Target, a Roadblock/LAMTOR2 domain-containing protein from Myxococcota: MNLKVVNQLLAEVEDGLMGGLAASDVFSKSSGMSVAGIRSSPKACALFNILCERIMETIKKSGLPVPDYLNETMLRLGDEGVVMIVVVDLTDKYRWGMAVDCSKAQLGILVSVVLPDIKPRLREALR

Starting design, a 65-residue minibinder with three helices: SPSIAFRVYESGKMPDLEDLTSEFTKDHTEEQGIEDPEEIAAARAQAREVAAAVILILFGKDVSN

The site on the target has two parts. One is the loop from Lys29 to Ser34, which offers hydrogen-bonding groups and the hydrophobic Met33, with Ser28, Val35 and Tyr94 on nearby strands. The other is a helical surface running from Pro42 and Lys43, past the nonpolar Ala46, Leu47 and Ile50, to the charged Glu53, Arg54 and Glu57.

Every mutation is in the binder, and each mutant is built from the best design so far. All structures and binding changes here are computational predictions, not laboratory observations.

## Mutant 1

Is predicted binding preserved, improved or reduced following p.Glu49Tyr?

Prediction: Greatly reduced. Glu49, on binder helix 3, rests against target Pro42, whereas tyrosine finds no lasting contact. The rigid ring may fit this spot less well than the flexible, charged glutamate.

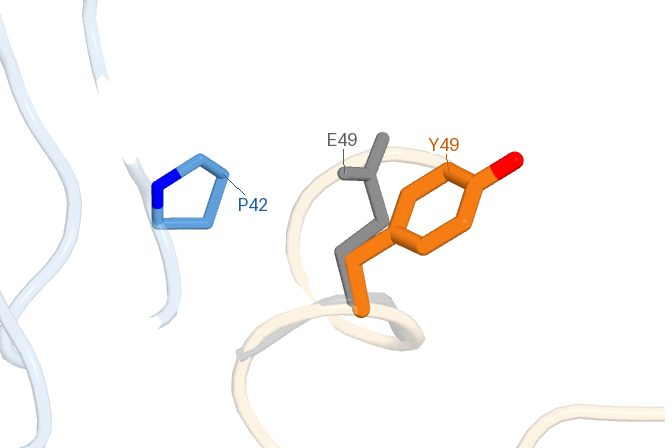
Binder mutation p.Glu49Tyr, with the old side chain in gray, the new one in orange and target Pro42 in blue. Throughout, dashed lines are the polar contacts of just the one model drawn; the text goes by what most predictions agree on, which may be fewer bonds.

## Mutant 2

Is p.Asp27Tyr expected to hold the target more firmly than the best design so far?

Prediction: No, less firmly. Asp27, on binder helix 2, hydrogen-bonds to target Ser30, while tyrosine simply lies against it. A large ring may be awkward beside this polar loop, so the lost bond need not be the cause.

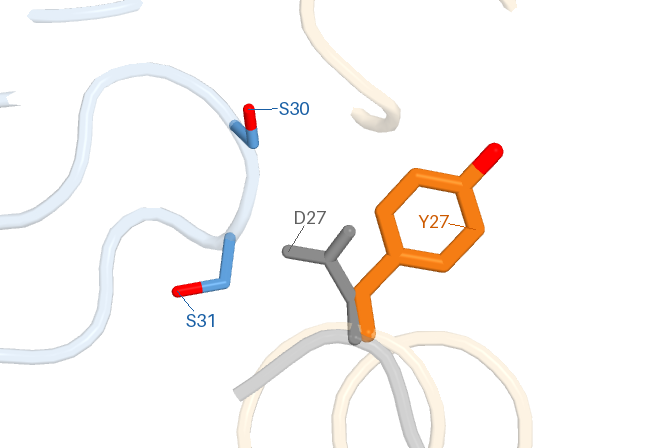
Binder mutation p.Asp27Tyr beside target Ser30 and Ser31.

## Mutant 3

Does the p.Ala47Val mutant gain or lose predicted affinity?

Prediction: It loses a great deal. Ala47, on binder helix 3, sits against target Met33. With valine, the binder cannot be placed reliably on the target, which suggests that the space takes a methyl group but not a branched side chain.

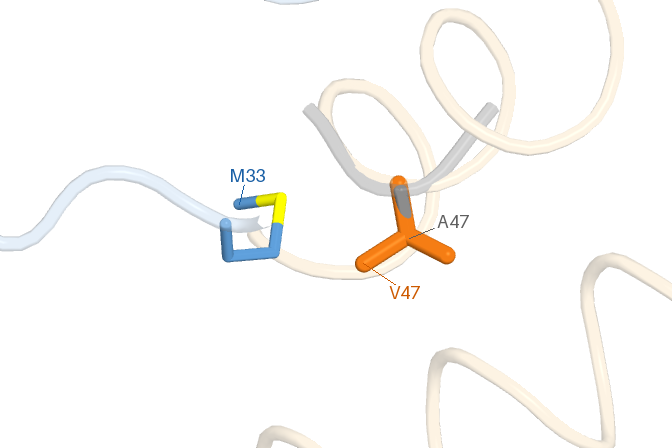
Binder mutation p.Ala47Val beside target Met33.

## Mutant 4

Where does p.Leu56Trp land relative to the best design so far?

Prediction: Below it. Leu56, on binder helix 3, only grazes target Lys43, and the much larger tryptophan does the same. The contacts do not explain the decline.

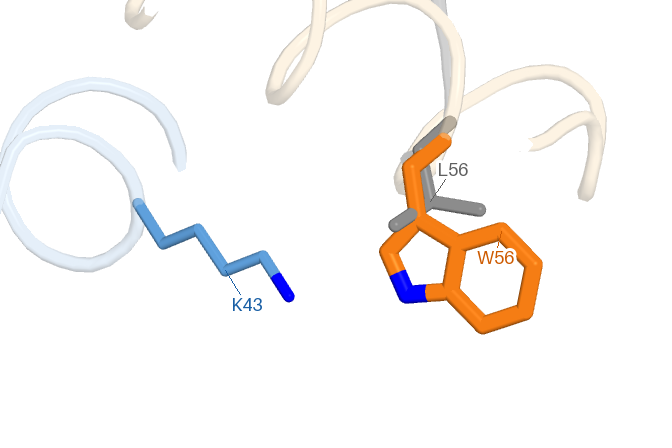
Binder mutation p.Leu56Trp near target Lys43.

## Mutant 5

Is p.Tyr9Arg + p.Phe24Lys modelled as a stronger or weaker binder than the best design so far?

Prediction: Much weaker. Tyr9 on binder helix 1 lies against target Arg54, and Phe24 on helix 2 against target Ser31. With both rings replaced by positive side chains, no dependable binding arrangement emerges. Repulsion from Arg54 and lost packing are both plausible, but the mutations cannot be judged separately.

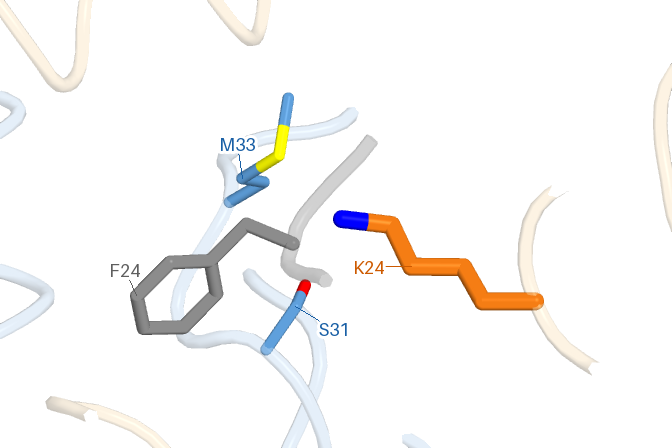
Binder mutation p.Phe24Lys, overlaid on the earlier design's pose, with target Ser31 and Met33.

## Mutant 6

Does p.Glu31Lys + p.Glu49Trp preserve, improve or reduce computed binding?

Prediction: It reduces it sharply. Glu31, on binder helix 2, hydrogen-bonds to target Ser28, and binder Glu49 meets target Pro42. The mutant's position on the target is uncertain. A ring at 49 is already unfavorable in mutant 1, though the charge reversal at 31 may also contribute.

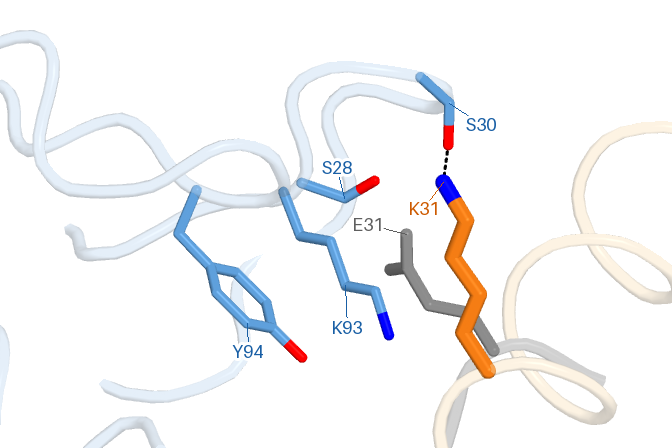
Binder mutation p.Glu31Lys with target Ser28, Ser30, Lys93 and Tyr94.

## Mutant 7

Does p.Phe6Met give a firmer predicted hold on the target than the best design so far?

Prediction: Yes, firmer. Phe6, on binder helix 1, lies across target Glu53, Arg54 and Glu57. Methionine keeps the contacts with Glu53 and Arg54, and binder Tyr9 gains a hydrogen bond to Arg54. A flexible chain may settle among these long, charged side chains more easily than a ring. Met6 is carried forward.

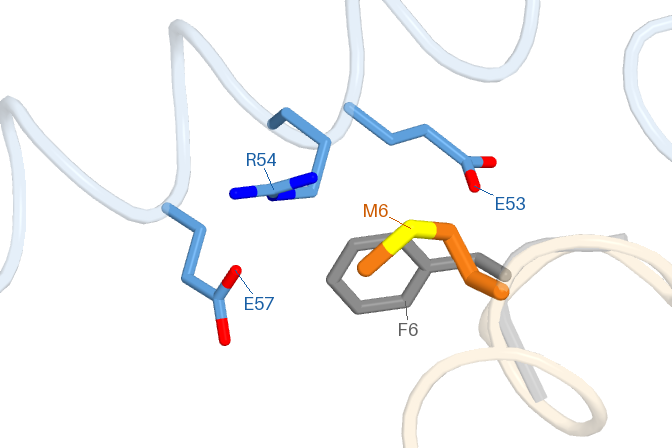
Binder mutation p.Phe6Met with target Glu53, Arg54 and Glu57.

## Mutant 8

Is affinity expected to rise or fall with p.Leu56Val?

Prediction: It falls. Binder Leu56 brushes target Lys43, and valine loses even that. Since larger and smaller replacements both fare worse, leucine may matter to the binder's own fold. Valine also generally suits helices less well.

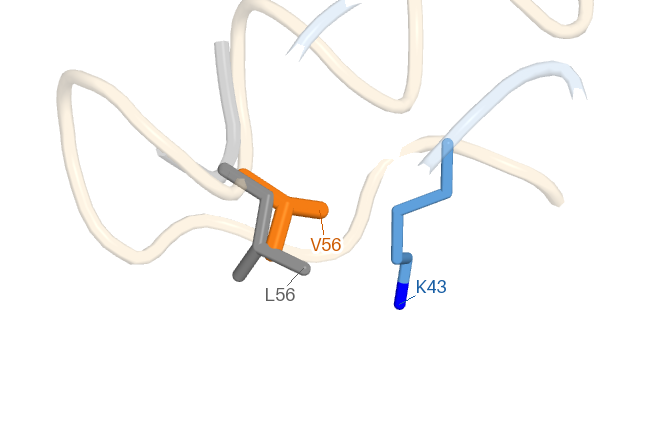
Binder mutation p.Leu56Val near target Lys43.

## Mutant 9

Where does p.Pro2Val + p.Ala53Gly stand against the best design so far?

Prediction: Below it. Binder position 2, in the opening loop, skims target Glu53 either way. On helix 3, glycine gives up most of Ala53's contact with target Lys43. Other contacts shift too: binder Gln32 reaches target Val35, for example, while binder Val50 leaves target Met33. Glycine may loosen the helix, but neither mutation is tested alone.

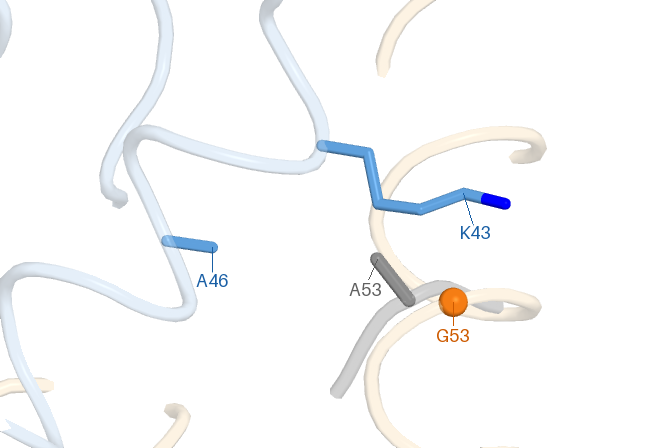
Binder mutation p.Ala53Gly with target Lys43 and Ala46.

## Mutant 10

Is modelled binding preserved, improved or reduced after p.Asp27Ser?

Prediction: Roughly preserved. Serine loses the hydrogen bond to target Ser30 and only brushes Ser30 and Ser31. Binder Ile4, Gln32 and Gln46 gain contacts with target Ser31, Val35 and Pro42 respectively, while binder Ile57 leaves target Ala46. The bond appears dispensable, or these shifts make up for it. The design keeps Asp27.

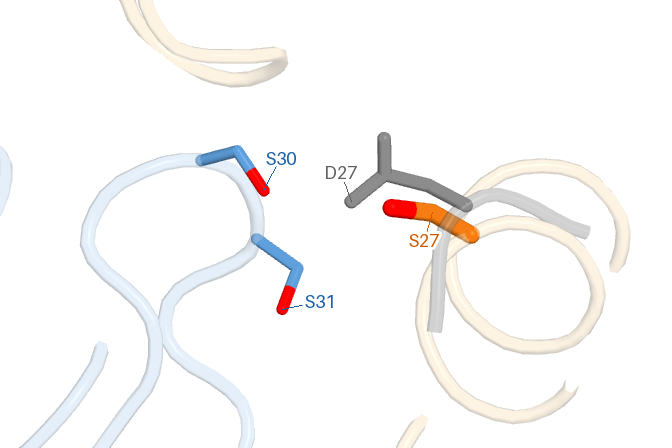
Binder mutation p.Asp27Ser beside target Ser30 and Ser31.

## Mutant 11

Does p.Glu31Arg + p.Glu49Tyr gain or lose computed affinity?

Prediction: It loses heavily. Binder Arg31 touches and hydrogen-bonds to target Ser30, replacing glutamate's bond to target Ser28. Binder Tyr49 does reach target Pro42 here, yet that does not rescue the pair. Because Tyr49 alone is costly in mutant 1, arginine's share is unclear.

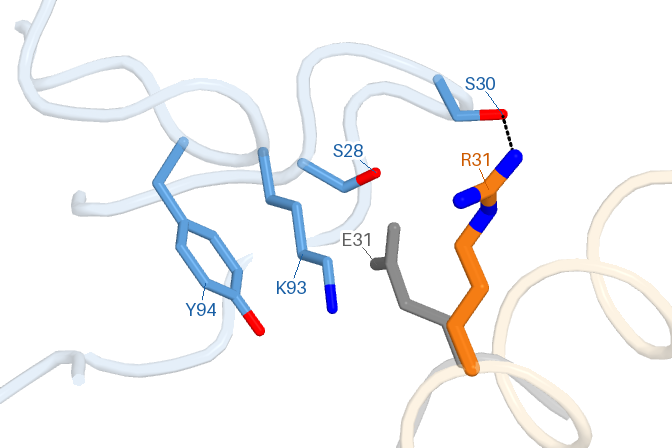
Binder mutation p.Glu31Arg with target Ser28, Ser30, Lys93 and Tyr94.

## Mutant 12

Is the target predicted to be held more firmly with p.Ala47Lys than by the best design so far?

Prediction: No, far less firmly. A long, charged chain replaces the binder methyl group that meets target Met33, and no trustworthy complex results. Together with the valine mutant, this points to a tight limit on size.

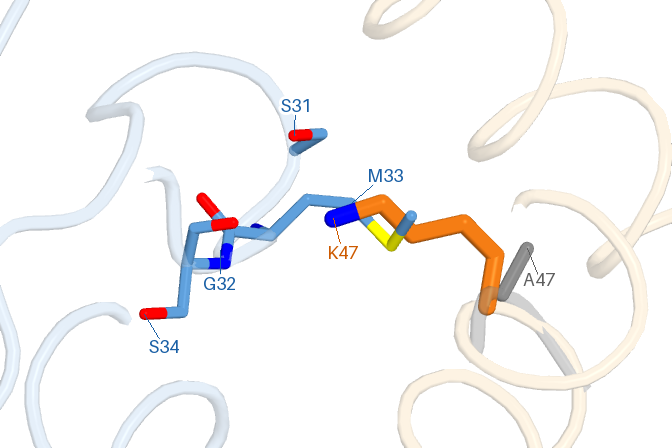
Binder mutation p.Ala47Lys, overlaid on the earlier design's pose, with target Ser31, Gly32, Met33 and Ser34.

## Mutant 13

Does p.Glu31Tyr + p.Gln46Lys raise or lower predicted affinity?

Prediction: It lowers it. Binder Tyr31 trades the hydrogen bond to target Ser28 for packing against target Lys93 and Tyr94. On binder helix 3, Gln46 lies against target Met33 and hydrogen-bonds to the backbone of target Ser34, whereas lysine only grazes Met33. The new packing apparently falls short of the losses, though either mutation could be responsible.

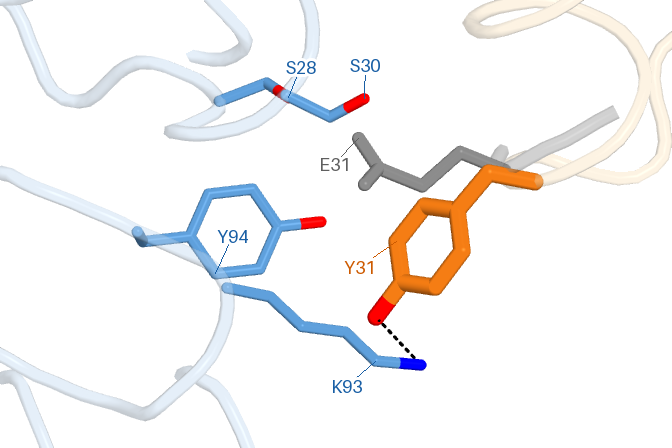
Binder mutation p.Glu31Tyr with target Ser28, Ser30, Lys93 and Tyr94.

## Mutant 14

Where does p.His28Phe land relative to the best design so far?

Prediction: Far above it. His28, on binder helix 2, contacts target Met33. Phenylalanine keeps that contact and extends to target Val35, while binder Gln46 gains packing against target Ser34. A nonpolar ring probably covers the hydrophobic methionine and valine better than polar histidine does. Phe28 is carried forward with Met6.

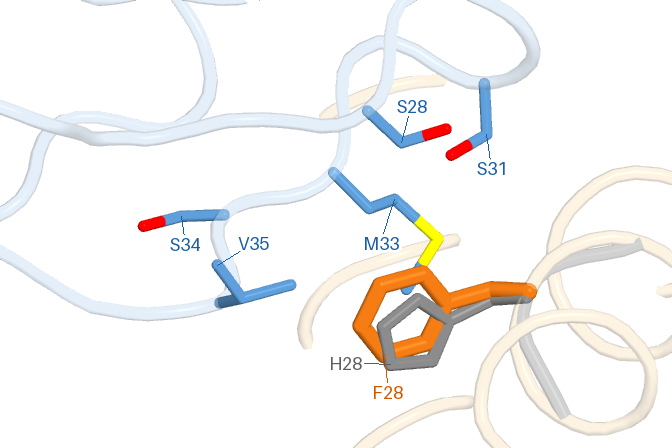
Binder mutation p.His28Phe with target Ser28, Ser31, Met33, Ser34 and Val35.

## Mutant 15

Is p.Gln32His expected to bind more strongly or more weakly than the best design so far?

Prediction: Neither, about on par. Gln32, on binder helix 2, hydrogen-bonds to target Tyr94. Histidine keeps that bond, which may explain the tie, and its added contact with target Val35 brings no clear benefit. The design keeps Gln32.

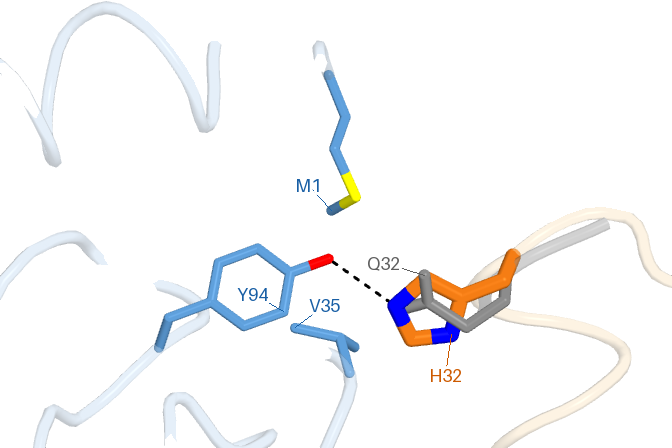
Binder mutation p.Gln32His with target Met1, Val35 and Tyr94.

## Mutant 16

Is predicted binding preserved, improved or reduced following p.Phe28Ser + p.Gln46Lys?

Prediction: Greatly reduced. Binder Phe28 covers target Met33 and Val35, while binder Gln46 engages target Met33, Ser34 and Pro42. With both replaced, the binder has no well-defined placement. Stripping the packing around Met33 is a likely cause, although each mutation's part is unknown.

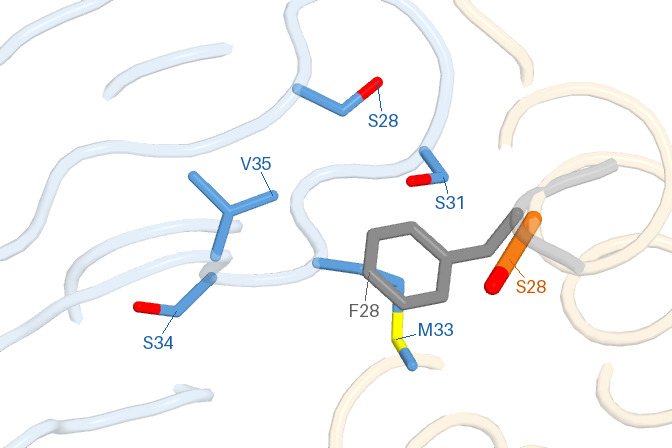
Binder mutation p.Phe28Ser with target Ser28, Ser31, Met33, Ser34 and Val35.

## Mutant 17

Is p.Met6Tyr modelled to grip the target more firmly than the best design so far?

Prediction: No, less firmly. Tyrosine keeps the contact with target Glu53 and adds packing and a hydrogen bond to target Glu57, but leaves target Arg54. Binder Gln46 also loses its packing against target Ser34. As with phenylalanine, a ring seems less suitable than methionine, even with an extra hydrogen bond.

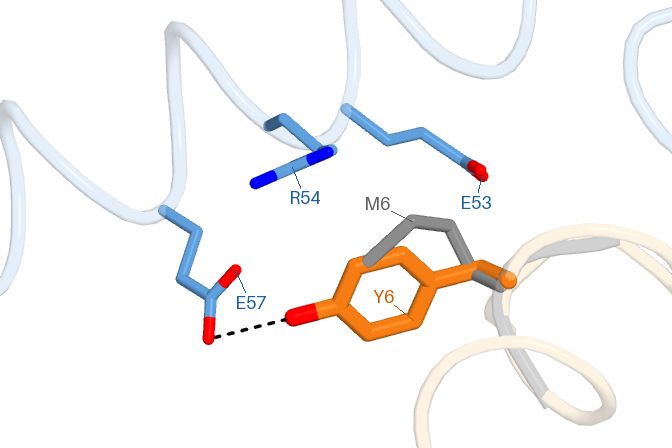
Binder mutation p.Met6Tyr with target Glu53, Arg54 and Glu57.

## Mutant 18

Does p.Phe24His + p.Gln46His gain or lose predicted affinity?

Prediction: It gains. Binder His24 keeps the contact with target Ser31. Binder His46 stays against target Met33 and Ser34, but gives up the backbone hydrogen bond and the contact with target Pro42. Elsewhere, binder Ile4 reaches target Ser31, and binder Met6 reaches target Glu57. Compact polar rings may suit this serine-rich loop, but neither mutation can be credited alone. Both are carried forward.

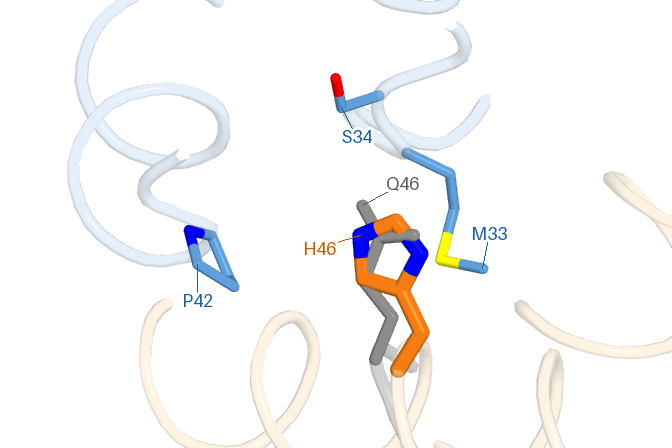
Binder mutation p.Gln46His with target Met33, Ser34 and Pro42.

## Mutant 19

Is p.Phe28Asp computed to be a stronger or weaker binder than the best design so far?

Prediction: Much weaker. Aspartate still touches target Met33 but no longer reaches target Val35. Binder Gln32 also loses its hydrogen bond to target Tyr94, and binder Met6 leaves target Glu57. A short, charged side chain probably covers the hydrophobic patch poorly and is costly to remove from water.

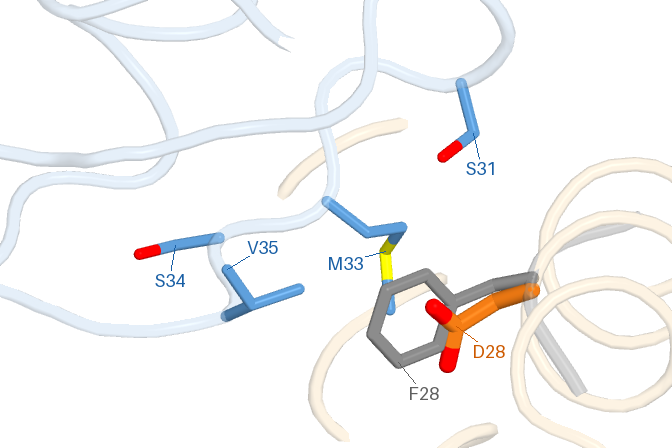
Binder mutation p.Phe28Asp with target Ser31, Met33, Ser34 and Val35.

## The resulting design

The best design overall carries p.Phe6Met + p.Phe24His + p.His28Phe + p.Gln46His. It is predicted to bind far better than the starting design, and its interface is modelled with confidence.

Its sequence: SPSIAMRVYESGKMPDLEDLTSEHTKDFTEEQGIEDPEEIAAARAHAREVAAAVILILFGKDVSN

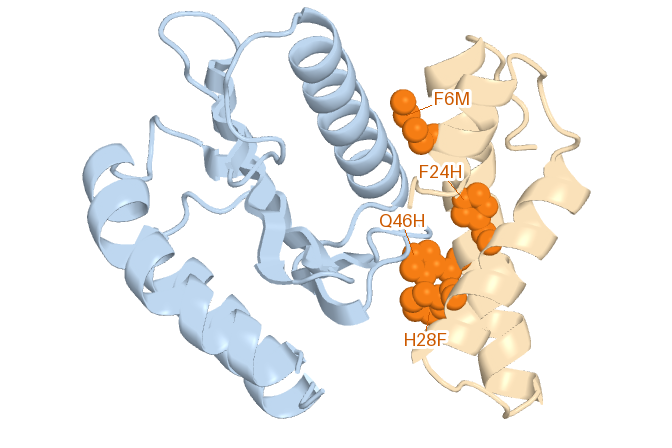
The whole final complex, with the target in pale blue, the binder in pale orange and the side chains that differ from the start as orange spheres.

## What this target wants

Above all, the predictions favor close packing around target Met33 and Val35. Phenylalanine at binder position 28 gives the largest predicted gain, and position 47 does best as a small alanine. Histidines at binder positions 24 and 46 are favored as a pair. Nearby, binder Glu31 hydrogen-bonds to target Ser28, glutamine or histidine at 32 bonds to target Tyr94, and position 27 accepts aspartate or serine.

On the target's helical surface, the predictions favor a flexible methionine at binder position 6, with binder Tyr9 against target Arg54 and binder Glu49 against target Pro42. Binder Ala53 meets target Lys43, and binder Ala5, Ile57 and Leu58 cover target Ile50, although none of these is tested alone.

The predictions argue against rings at binder positions 6, 27 and 49, larger side chains at 47, a short charged residue at 28, and replacing Leu56 despite its slight contact. Every mutant that introduces lysine or arginine also fares worse, though most carry a second mutation. A new contact or hydrogen bond is not enough by itself: the predictions favor side chains whose size and polarity match the surface they meet.